How does a binder grip a surface that mixes greasy side chains with charged and polar ones? Covering the first kind is usually rewarded, but covering the second costs them their water, and they need new partners in return. Our target, a YafQ family toxin from a type II toxin-antitoxin system of Levilactobacillus, poses this problem across a patch of helix, strand and loop. Our binder is a nanobody of 114 residues.

The target sequence: MTKIKIRQTRTFKRELKTLGKQHYPVSLIADCIQAIVTKDNAKKARIHDHALQGQWQGFREFHPARLQKHHGHYDGWIVIYQIDQSILTLTLVTTGSHDVLRIKKKSSF

The starting nanobody: DVQLQESGGGLVQAGGSLRLSCAASGSLSDRLTVGWWRQAPGKEREFVARIFLTEYTDLADSVKGRFTISIDSAENTLALQMNRLKPEDTAVYYCFAAVSDEYWGQGTQVTVSS

This is the structural model for those sequences.
Amino acid sequence: MTKIKIRQTRTFKRELKTLGKQHYPVSLIADCIQAIVTKDNAKKARIHDHALQGQWQGFREFHPARLQKHHGHYDGWIVIYQIDQSILTLTLVTTGSHDVLRIKKKSSF
Amino acid sequence: DVQLQESGGGLVQAGGSLRLSCAASGSLSDRLTVGWWRQAPGKEREFVARIFLTEYTDLADSVKGRFTISIDSAENTLALQMNRLKPEDTAVYYCFAAVSDEYWGQGTQVTVSS
């Protein structure tokens, strides 16, 4: 039986609070993480859960708003996360627009 | 693993209030999501309210403004305060907690008479 622990970086906590104040549907992240940890392939495909490349190699991203029937103007909203199988931990790393990939550096985490 | 036990259900007249409680054997603050679902006769189980990462509350549109969800960390309980109840709120209410596995209580009946 695989038990996986969910953690979040301090940066993620701050960013998520900001998005929540901007009325982003932040609770959708819960459903996305559930799909990822239970290996629900249909939902994982729907949120475009995939591995990142380049400077973000070793990290993954998904689009929470794609769980809604009408994902609207939140479609550019992403979550970047990492799974470390050696400690069975999923870490929520950073979130925001795709500019996160360009502006932030992997080493900051 | 978490064991969940609901209490506080019962019969109440429309316009009344009830407070549901869910006692947990493990820390609710360690769970990704804790919350309440309900199931009326002949219907599928439906979302009512949840707390994500101990801070972010989400409520179904049908209960916004009437229901409040909270965690009492000292008592390790999850509560659902239900105000201005309507006959449409009649259902079995289930507590749940999730990380990788989902844990559900046995349910508590809420009946709202007109």
């Amino acid at each position: 039986m695989t038990k996986i622990k969910i953690r979040q970086t301090r940066t993620f906590k701050r960013e998520l609070k900001t998005l929540g104040k901007q009325h982003y549907p932040v609770s959708l992240i819960a459903d996305c993480i559930q799909a990822i940890v239970t290996k629900d392939n249909a939902k994982k495909a729907r949120i475009h859960d995939h591995a990142l490349q380049g400077q973000w190699q070793g990290f993954r991203e998904f689009h929470p708003a794609r769980l809604q029937k009408h994902h609207g103007h939140y479609d550019g909203w992403i979550v970047i996360y990492q799974i470390d199988q050696s400690i069975l931990t999923l870490t929520l790393v950073t979130t925001g627009s795709h500019d996160v990939l360009r502006i932030k550096k992997k080493s900051s985490f | 693993d978490v064991q969940l036990q609901e209490s506080g259900g019962g019969l109440v007249q429309a316009g009344g209030s009830l407070r549901l409680s869910c006692a947990a054997s493990g820390s609710l603050s360690d769970r990704l999501t804790v919350g309440w679902w309900r199931q009326a006769p002949g219907k599928e189980r439906e979302f009512v309210a949840r707390i994500f990462l101990t801070e972010y509350t989400d409520l179904a549109d049908s209960v916004k403004g009437r229901f409040t969800i909270s965690i009492d960390s000292a008592e390790n309980t999850l509560a659902l305060q239900m105000n201005r109840l309507k006959p449409e709120d009649t259902a079995v209410y289930y507590c749940f907690a999730a990380v990788s596995d989902e844990y559900w209580g046995q349910g508590t009946q809420v009946t709202v008479s007109s």

Every structure here is a computed model, and every effect on binding is predicted from such models, not measured.

At the start, L32 in the binder's CDR1 loop rests against target I6 and I33. In CDR2, R50 forms a salt bridge with target D31, F52 covers target I29 and A30, Y56 lies against target L16 and V26, and both R50 and D58 hydrogen-bond to target S27. In CDR3, S100 meets target Q34 and V37. Each mutant is built from the baseline, the best design so far, and compared with it. All substitutions are in the binder.

In the model, do F to N at position 52, Y to L at 56 and V to T at 99 tighten or loosen the complex? They loosen it greatly, and no reliable pose emerges. The mutant gives up the rings that cover target I29, A30, L16 and V26. Lost hydrophobic surface is a plausible cause, though the substitutions cannot be separated.

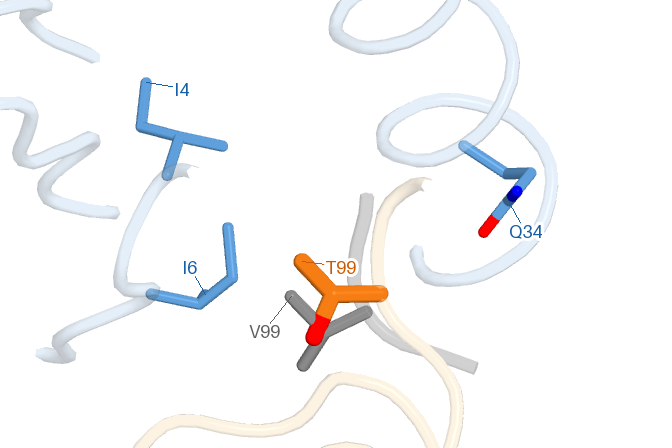
V to T at position 99 near target I4, I6 and Q34, with the old side chain gray, the new one orange and target residues blue. Here and below, any dashes link polar atoms that lie close in one sampled model; the text follows the consensus of the predictions, so the two can differ.

Suppose we introduce D to E at position 58 and E to L at 102: what happens to binding? It is predicted to weaken. The longer E58 still hydrogen-bonds to target S27 but no longer nestles against it. Position 102 loses its glancing contact with target Q34, and the backbone of binder S100 also lets go of that glutamine.

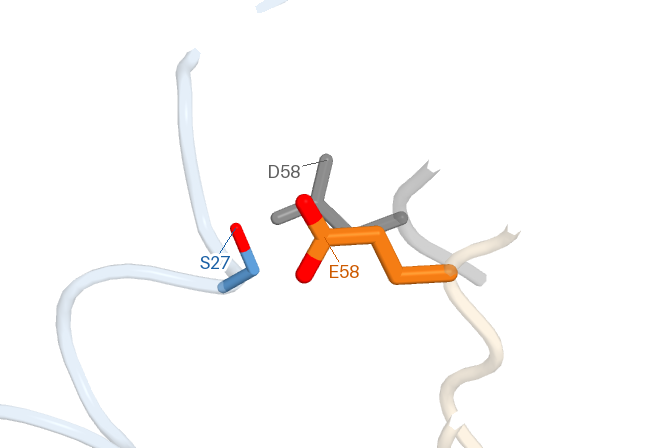
D to E at position 58, beside target S27.

Should S to Q at position 100 with E to N at 102 count as a gain in binding? No, the prediction is about neutral, and the baseline stays. Q100 reaches target I4 as well as V37, but lacks the serine's backbone hydrogen bond to target Q34. N102 still only grazes that residue, and binder Y56 leaves target V26. Gains and losses may cancel.

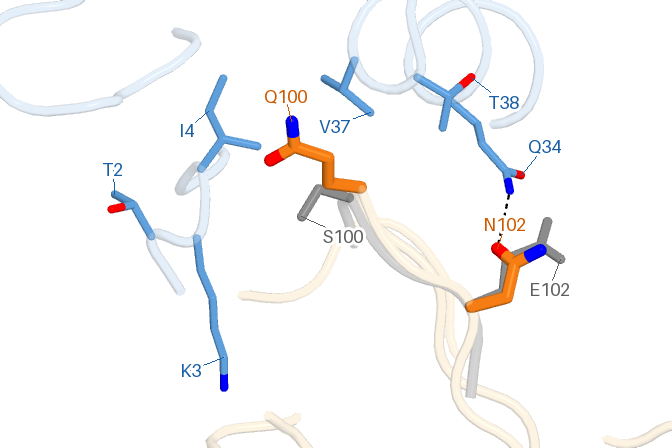
S to Q at position 100 and E to N at 102, near target I4, Q34 and V37.

Would L to Y at position 53 with Y to H at 56 be a step backward? Yes, predicted binding worsens sharply, with no dependable pose. A bulky ring replaces a leucine that brushes target Q8 and L16, while a smaller, more polar ring replaces the tyrosine on target L16 and V26. Crowding or poorer coverage could be responsible.

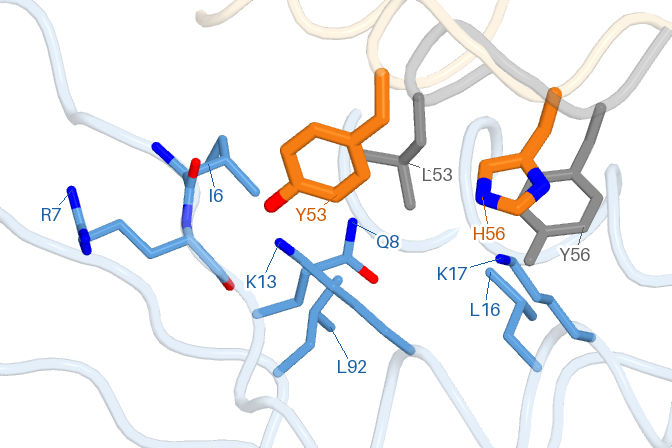
L to Y at position 53 and Y to H at 56, near target Q8, L16 and L92.

Can you say whether L to K at position 32, F to Y at 52 and V to P at 99 are favourable together? They are predicted to be very unfavourable, and the model cannot place the binder with confidence. Lysine would bring charge to target I6 and I33, tyrosine adds a hydroxyl near target A30, and proline constrains the CDR3 backbone. Any of these might hurt.

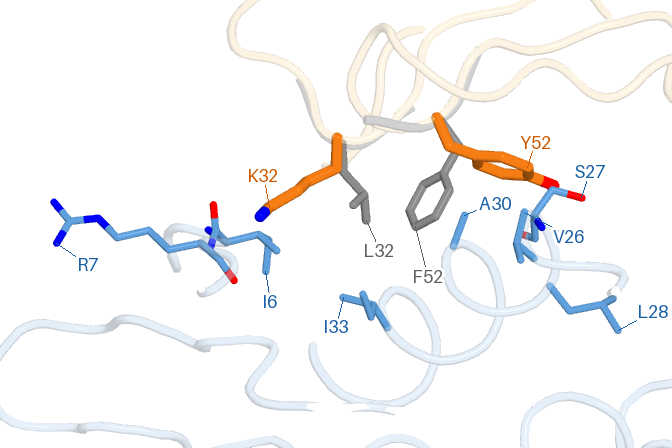
L to K at position 32 and F to Y at 52, laid onto the baseline pose near target I6, A30 and I33.

Do D to E at position 30, V to L at 99 and S to Q at 100 leave binding unchanged? No, predicted binding goes up, and all three enter the baseline. Where valine only skims the surface, L99 reaches target I6 and its backbone hydrogen-bonds to target Q34. Q100 keeps the serine's contacts and adds hydrogen bonds to the target backbone at I4 and V37. E30 makes no lasting contact, so the CDR3 pair is the likelier source of the gain, though neither is tested alone.

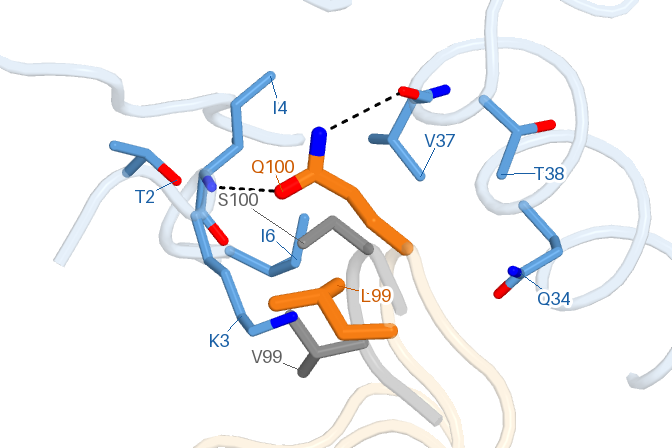
V to L at position 99 and S to Q at 100, near target I4, I6, Q34 and V37.

Do L to M at position 32, R to Y at 50 and F to G at 52 tighten or loosen the modelled complex? They loosen it severely, leaving no trustworthy pose. Tyrosine cannot reproduce the arginine's salt bridge to target D31, and glycine has no side chain to lay on target V26, S27 and A30. The effect of methionine cannot be read separately.

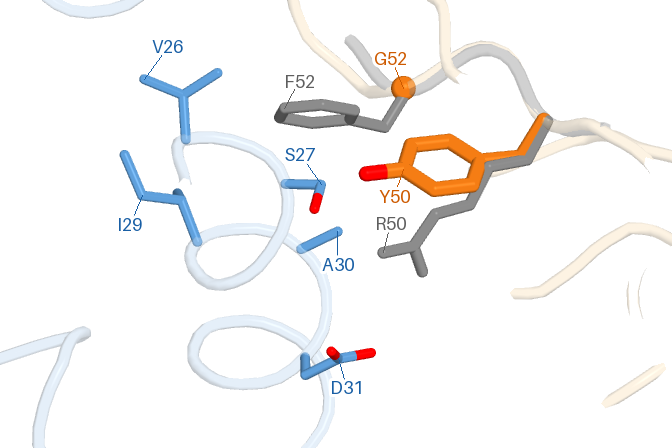
R to Y at position 50 and F to G at 52, laid onto the baseline pose near target S27, A30 and D31.

Suppose we make A to H at position 98 and Q to A at 100: how does binding respond? It is predicted to weaken drastically, and the pose becomes uncertain. Histidine adds bulk beside target Q34, while alanine removes the amide that bonds to the target backbone at I4 and V37.

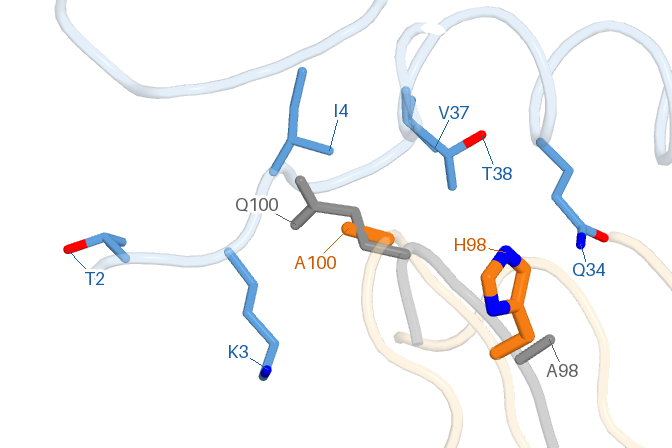
A to H at position 98 and Q to A at 100, near target I4, Q34 and V37.

Should T to R at position 33 with D to S at 58 be considered a gain? No, it is a large predicted loss. R33 forms a salt bridge with target D31, but binder R50 loses its own, and both R50 and S58 fall away from target S27. New contacts with target K3, K5 and I6 do not compensate. The two arginines may be competing for one carboxylate.

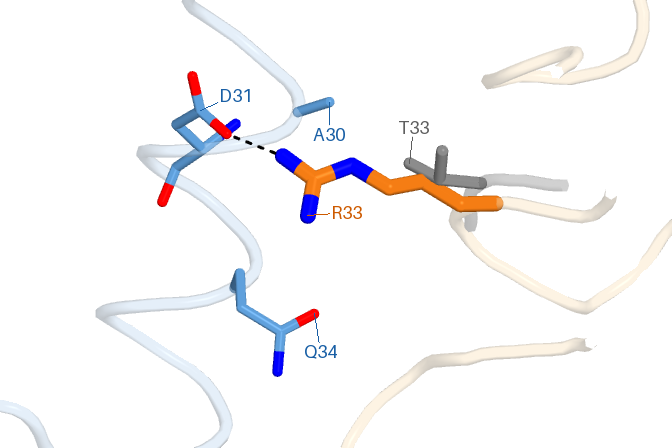
T to R at position 33, near target A30, D31 and Q34.

Would R to E at position 31 be a step backward? No, it is a predicted step forward, and E31 joins the baseline. The arginine holds a positive charge close to target K3, whereas glutamate forms a salt bridge with it. Binder L99 also settles against K3 and binder E102 bonds to target Q34, although hydrogen bonds from L99 to target Q34 and from Q100 to target V37 lapse. This substitution stands alone, and turning repulsion into attraction is the natural explanation.

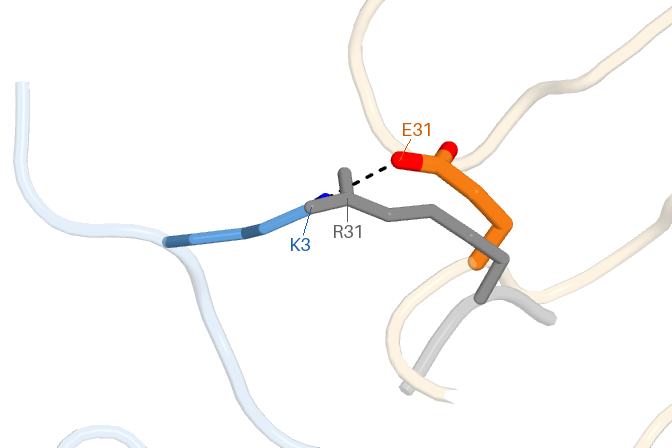
R to E at position 31, beside target K3.

Would you call E to D at position 55, L to F at 99 and Q to R at 100 a favourable set? The prediction is strongly unfavourable. The shorter D55 loses a salt bridge to target K13, and R100 no longer sits snugly on target I4 and V37. F99 keeps the leucine's contacts and adds target V37, without rescuing the mutant.

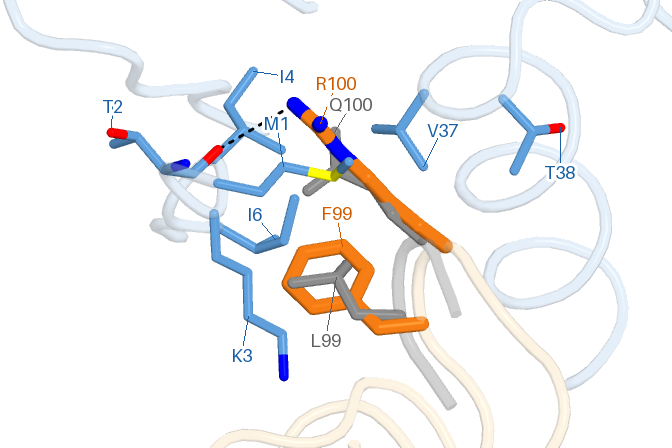
L to F at position 99 and Q to R at 100, near target K3, I4, I6 and V37.

Does Q to K at position 100 leave binding unchanged? No, predicted binding falls steeply. Glutamine lies against target I4 and V37, while lysine merely grazes target V37 and T38. Arginine also loses this packing, which suggests that positive charge is unwelcome on a hydrophobic spot so near target K3.

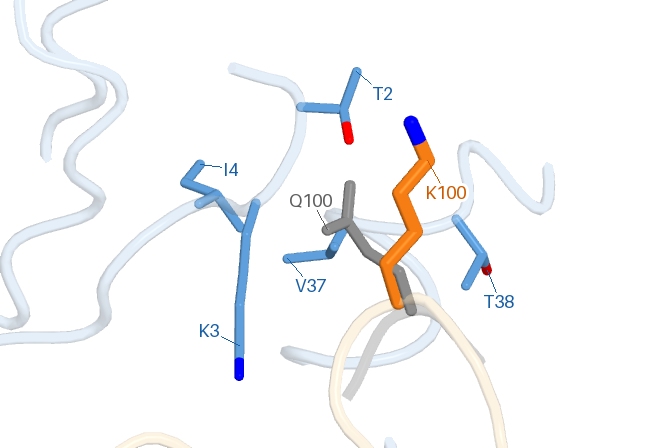
Q to K at position 100, near target K3, I4, V37 and T38.

Does Y to F at position 56 tighten or loosen the modelled complex? It loosens it. The ring still covers target L16 and now touches target K17, but the hydrogen bond to target Q8 is gone. Since the two side chains differ only by a hydroxyl, that group appears to earn its place.

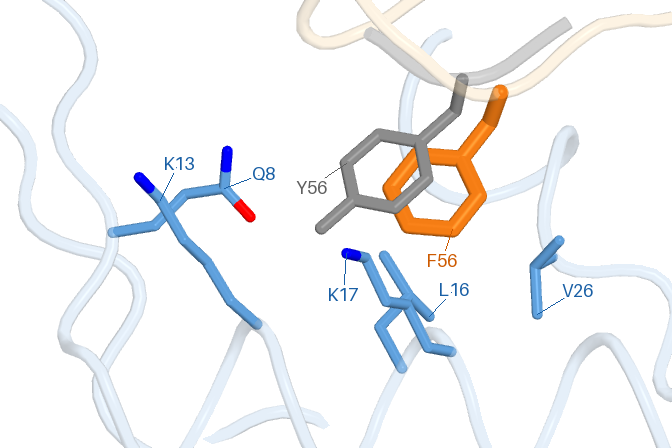
Y to F at position 56, near target Q8, L16 and K17.

What happens if we introduce L to T at position 32, L to N at 53 and E to N at 55? Binding is expected to be far weaker, and no convincing pose is found. In the baseline, L32 covers target A30, I33 and Q34, L53 covers target Q8 and L92, and E55 pairs with target K13. Small, neutral polar groups probably replace neither the packing nor the charge.

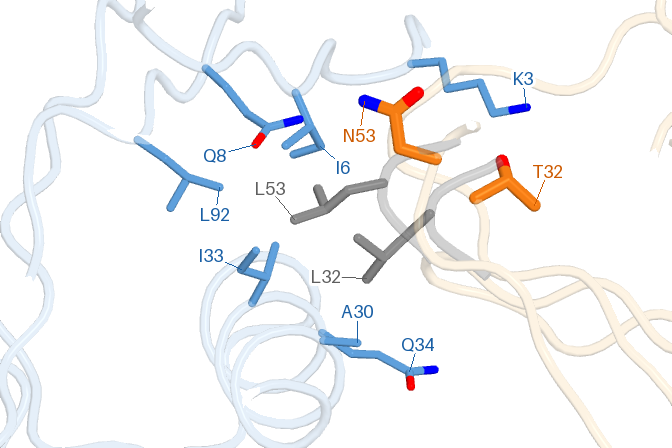
L to T at position 32 and L to N at 53, laid onto the baseline pose near target Q8, I33 and L92.

Should L to D at position 32 count as a gain in binding? No, the predicted loss is large. Aspartate abandons the leucine's seat on target A30, I33 and Q34, presumably because burying a carboxylate there is costly. The damage spreads: binder E31 loses target K3, and binder F52 lifts off target V26 and S27.

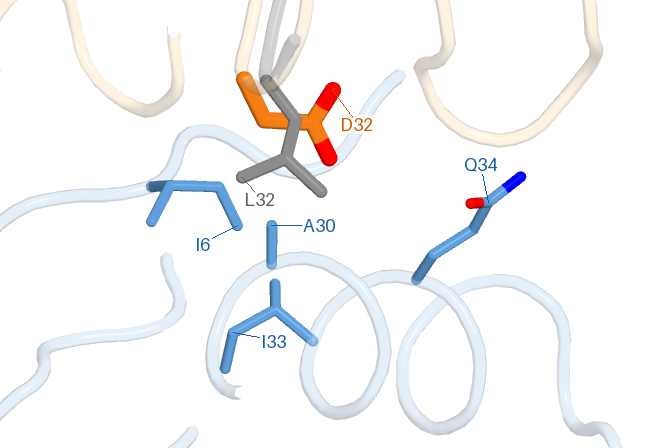
L to D at position 32, near target I6, A30, I33 and Q34.

Would E to D at position 30, Y to I at 56 and Q to A at 100 be a step backward? Yes, a long one in the model. I56 touches target L16 but cannot bond to target Q8, and A100 is too short to cover target I4 and V37. Position 30 stays peripheral. Elsewhere, binder R50 loses its salt bridge to target D31, and binder D58 its hydrogen bond to target S27.

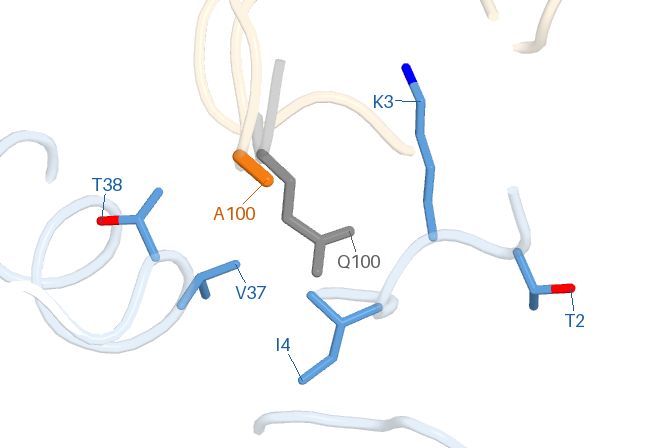
Q to A at position 100, near target I4, V37 and T38.

Can you tell whether F to Y at position 52 with L to S at 99 is favourable? It is predicted to be unfavourable. Serine only skims the strand region where leucine presses on target K3, I4 and I6, and Y52 loses target V26. Binder E30 finds new partners in target K5, I6 and R7, apparently too little to repay the lost packing.

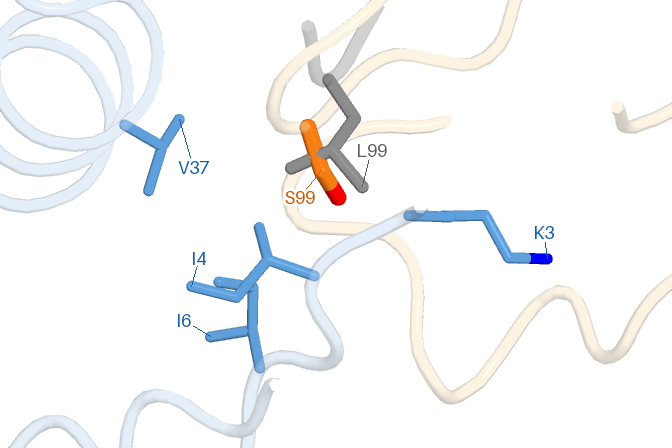
L to S at position 99, near target K3, I4, I6 and V37.

Do F to L at position 52, A to R at 98 and E to I at 102 leave binding unchanged? No, computed binding drops a long way. R98 gains a hydrogen bond to target Q34 as position 102 loses one, and L52 keeps target S27 and A30 but not V26. Binder R50, L53 and Y56 all lose contacts, hinting at a wider disturbance of CDR2.

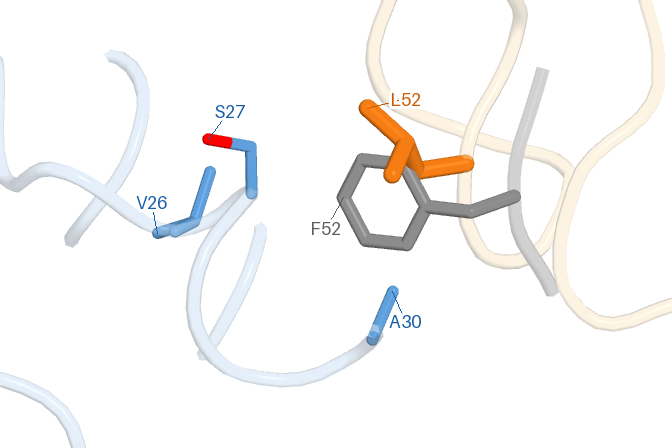
F to L at position 52, near target V26, S27 and A30.

In the model, do F to V at position 52 and E to N at 102 tighten or loosen the complex? They tighten it, and both enter the baseline. V52 keeps target S27 and A30, while binder Y56 takes over target V26 and trades its hydrogen bond to target Q8 for one to the backbone of target K17. N102 still bonds to target Q34, as the backbone of binder L99 now does again. Perhaps the compact valine lets the tyrosine settle differently, but neither substitution can take the credit alone.

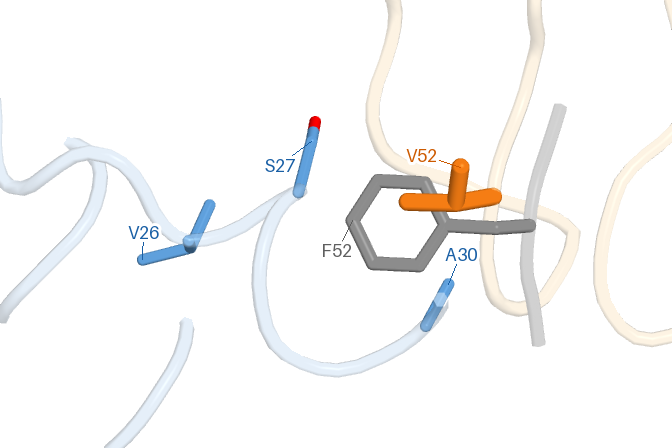
F to V at position 52, near target V26, S27 and A30.

This mutant is the best design overall, with a confidently modelled interface and far better predicted binding than the start. It carries D to E at position 30, R to E at 31, F to V at 52, V to L at 99, S to Q at 100 and E to N at 102.

The final nanobody: DVQLQESGGGLVQAGGSLRLSCAASGSLSEELTVGWWRQAPGKEREFVARIVLTEYTDLADSVKGRFTISIDSAENTLALQMNRLKPEDTAVYYCFAALQDNYWGQGTQVTVSS

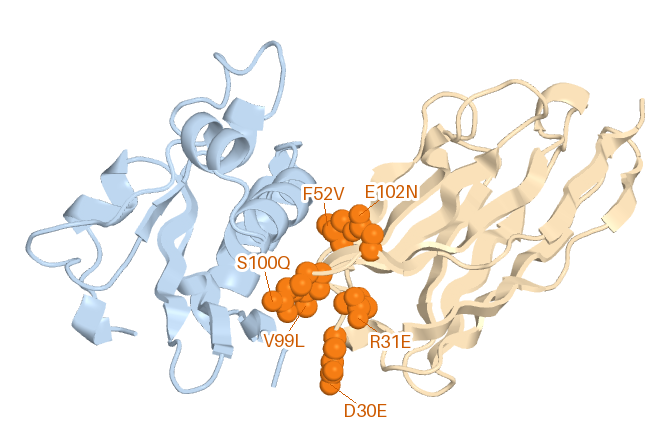
The whole final complex, with the target pale blue, the binder pale orange and the side chains that differ from the start as orange spheres.

So what does this target want from a binder? The predictions favour a hydrophobic centre: leucine at 32 on target A30 and I33, leucine at 99 on target I4 and I6, leucine at 53 on target L92, and a nonpolar residue at 52, where valine suffices. Around it they favour matched polar partners, with glutamate at 31 facing target K3, arginine at 50 facing target D31, and aspartate at 58 beside target S27. Tyrosine at 56 and glutamine at 100 each combine packing with a hydrogen bond to the target backbone, and asparagine at 102 partners target Q34.

The clearest warnings come from single substitutions: the predictions disfavour positive charge at binder positions 31 and 100, a carboxylate at 32, and loss of the hydroxyl at 56. The other preferences rest on combined changes and are less certain. Across those mutants, a new salt bridge or hydrogen bond is no guarantee of better predicted binding when established contacts are lost along the way.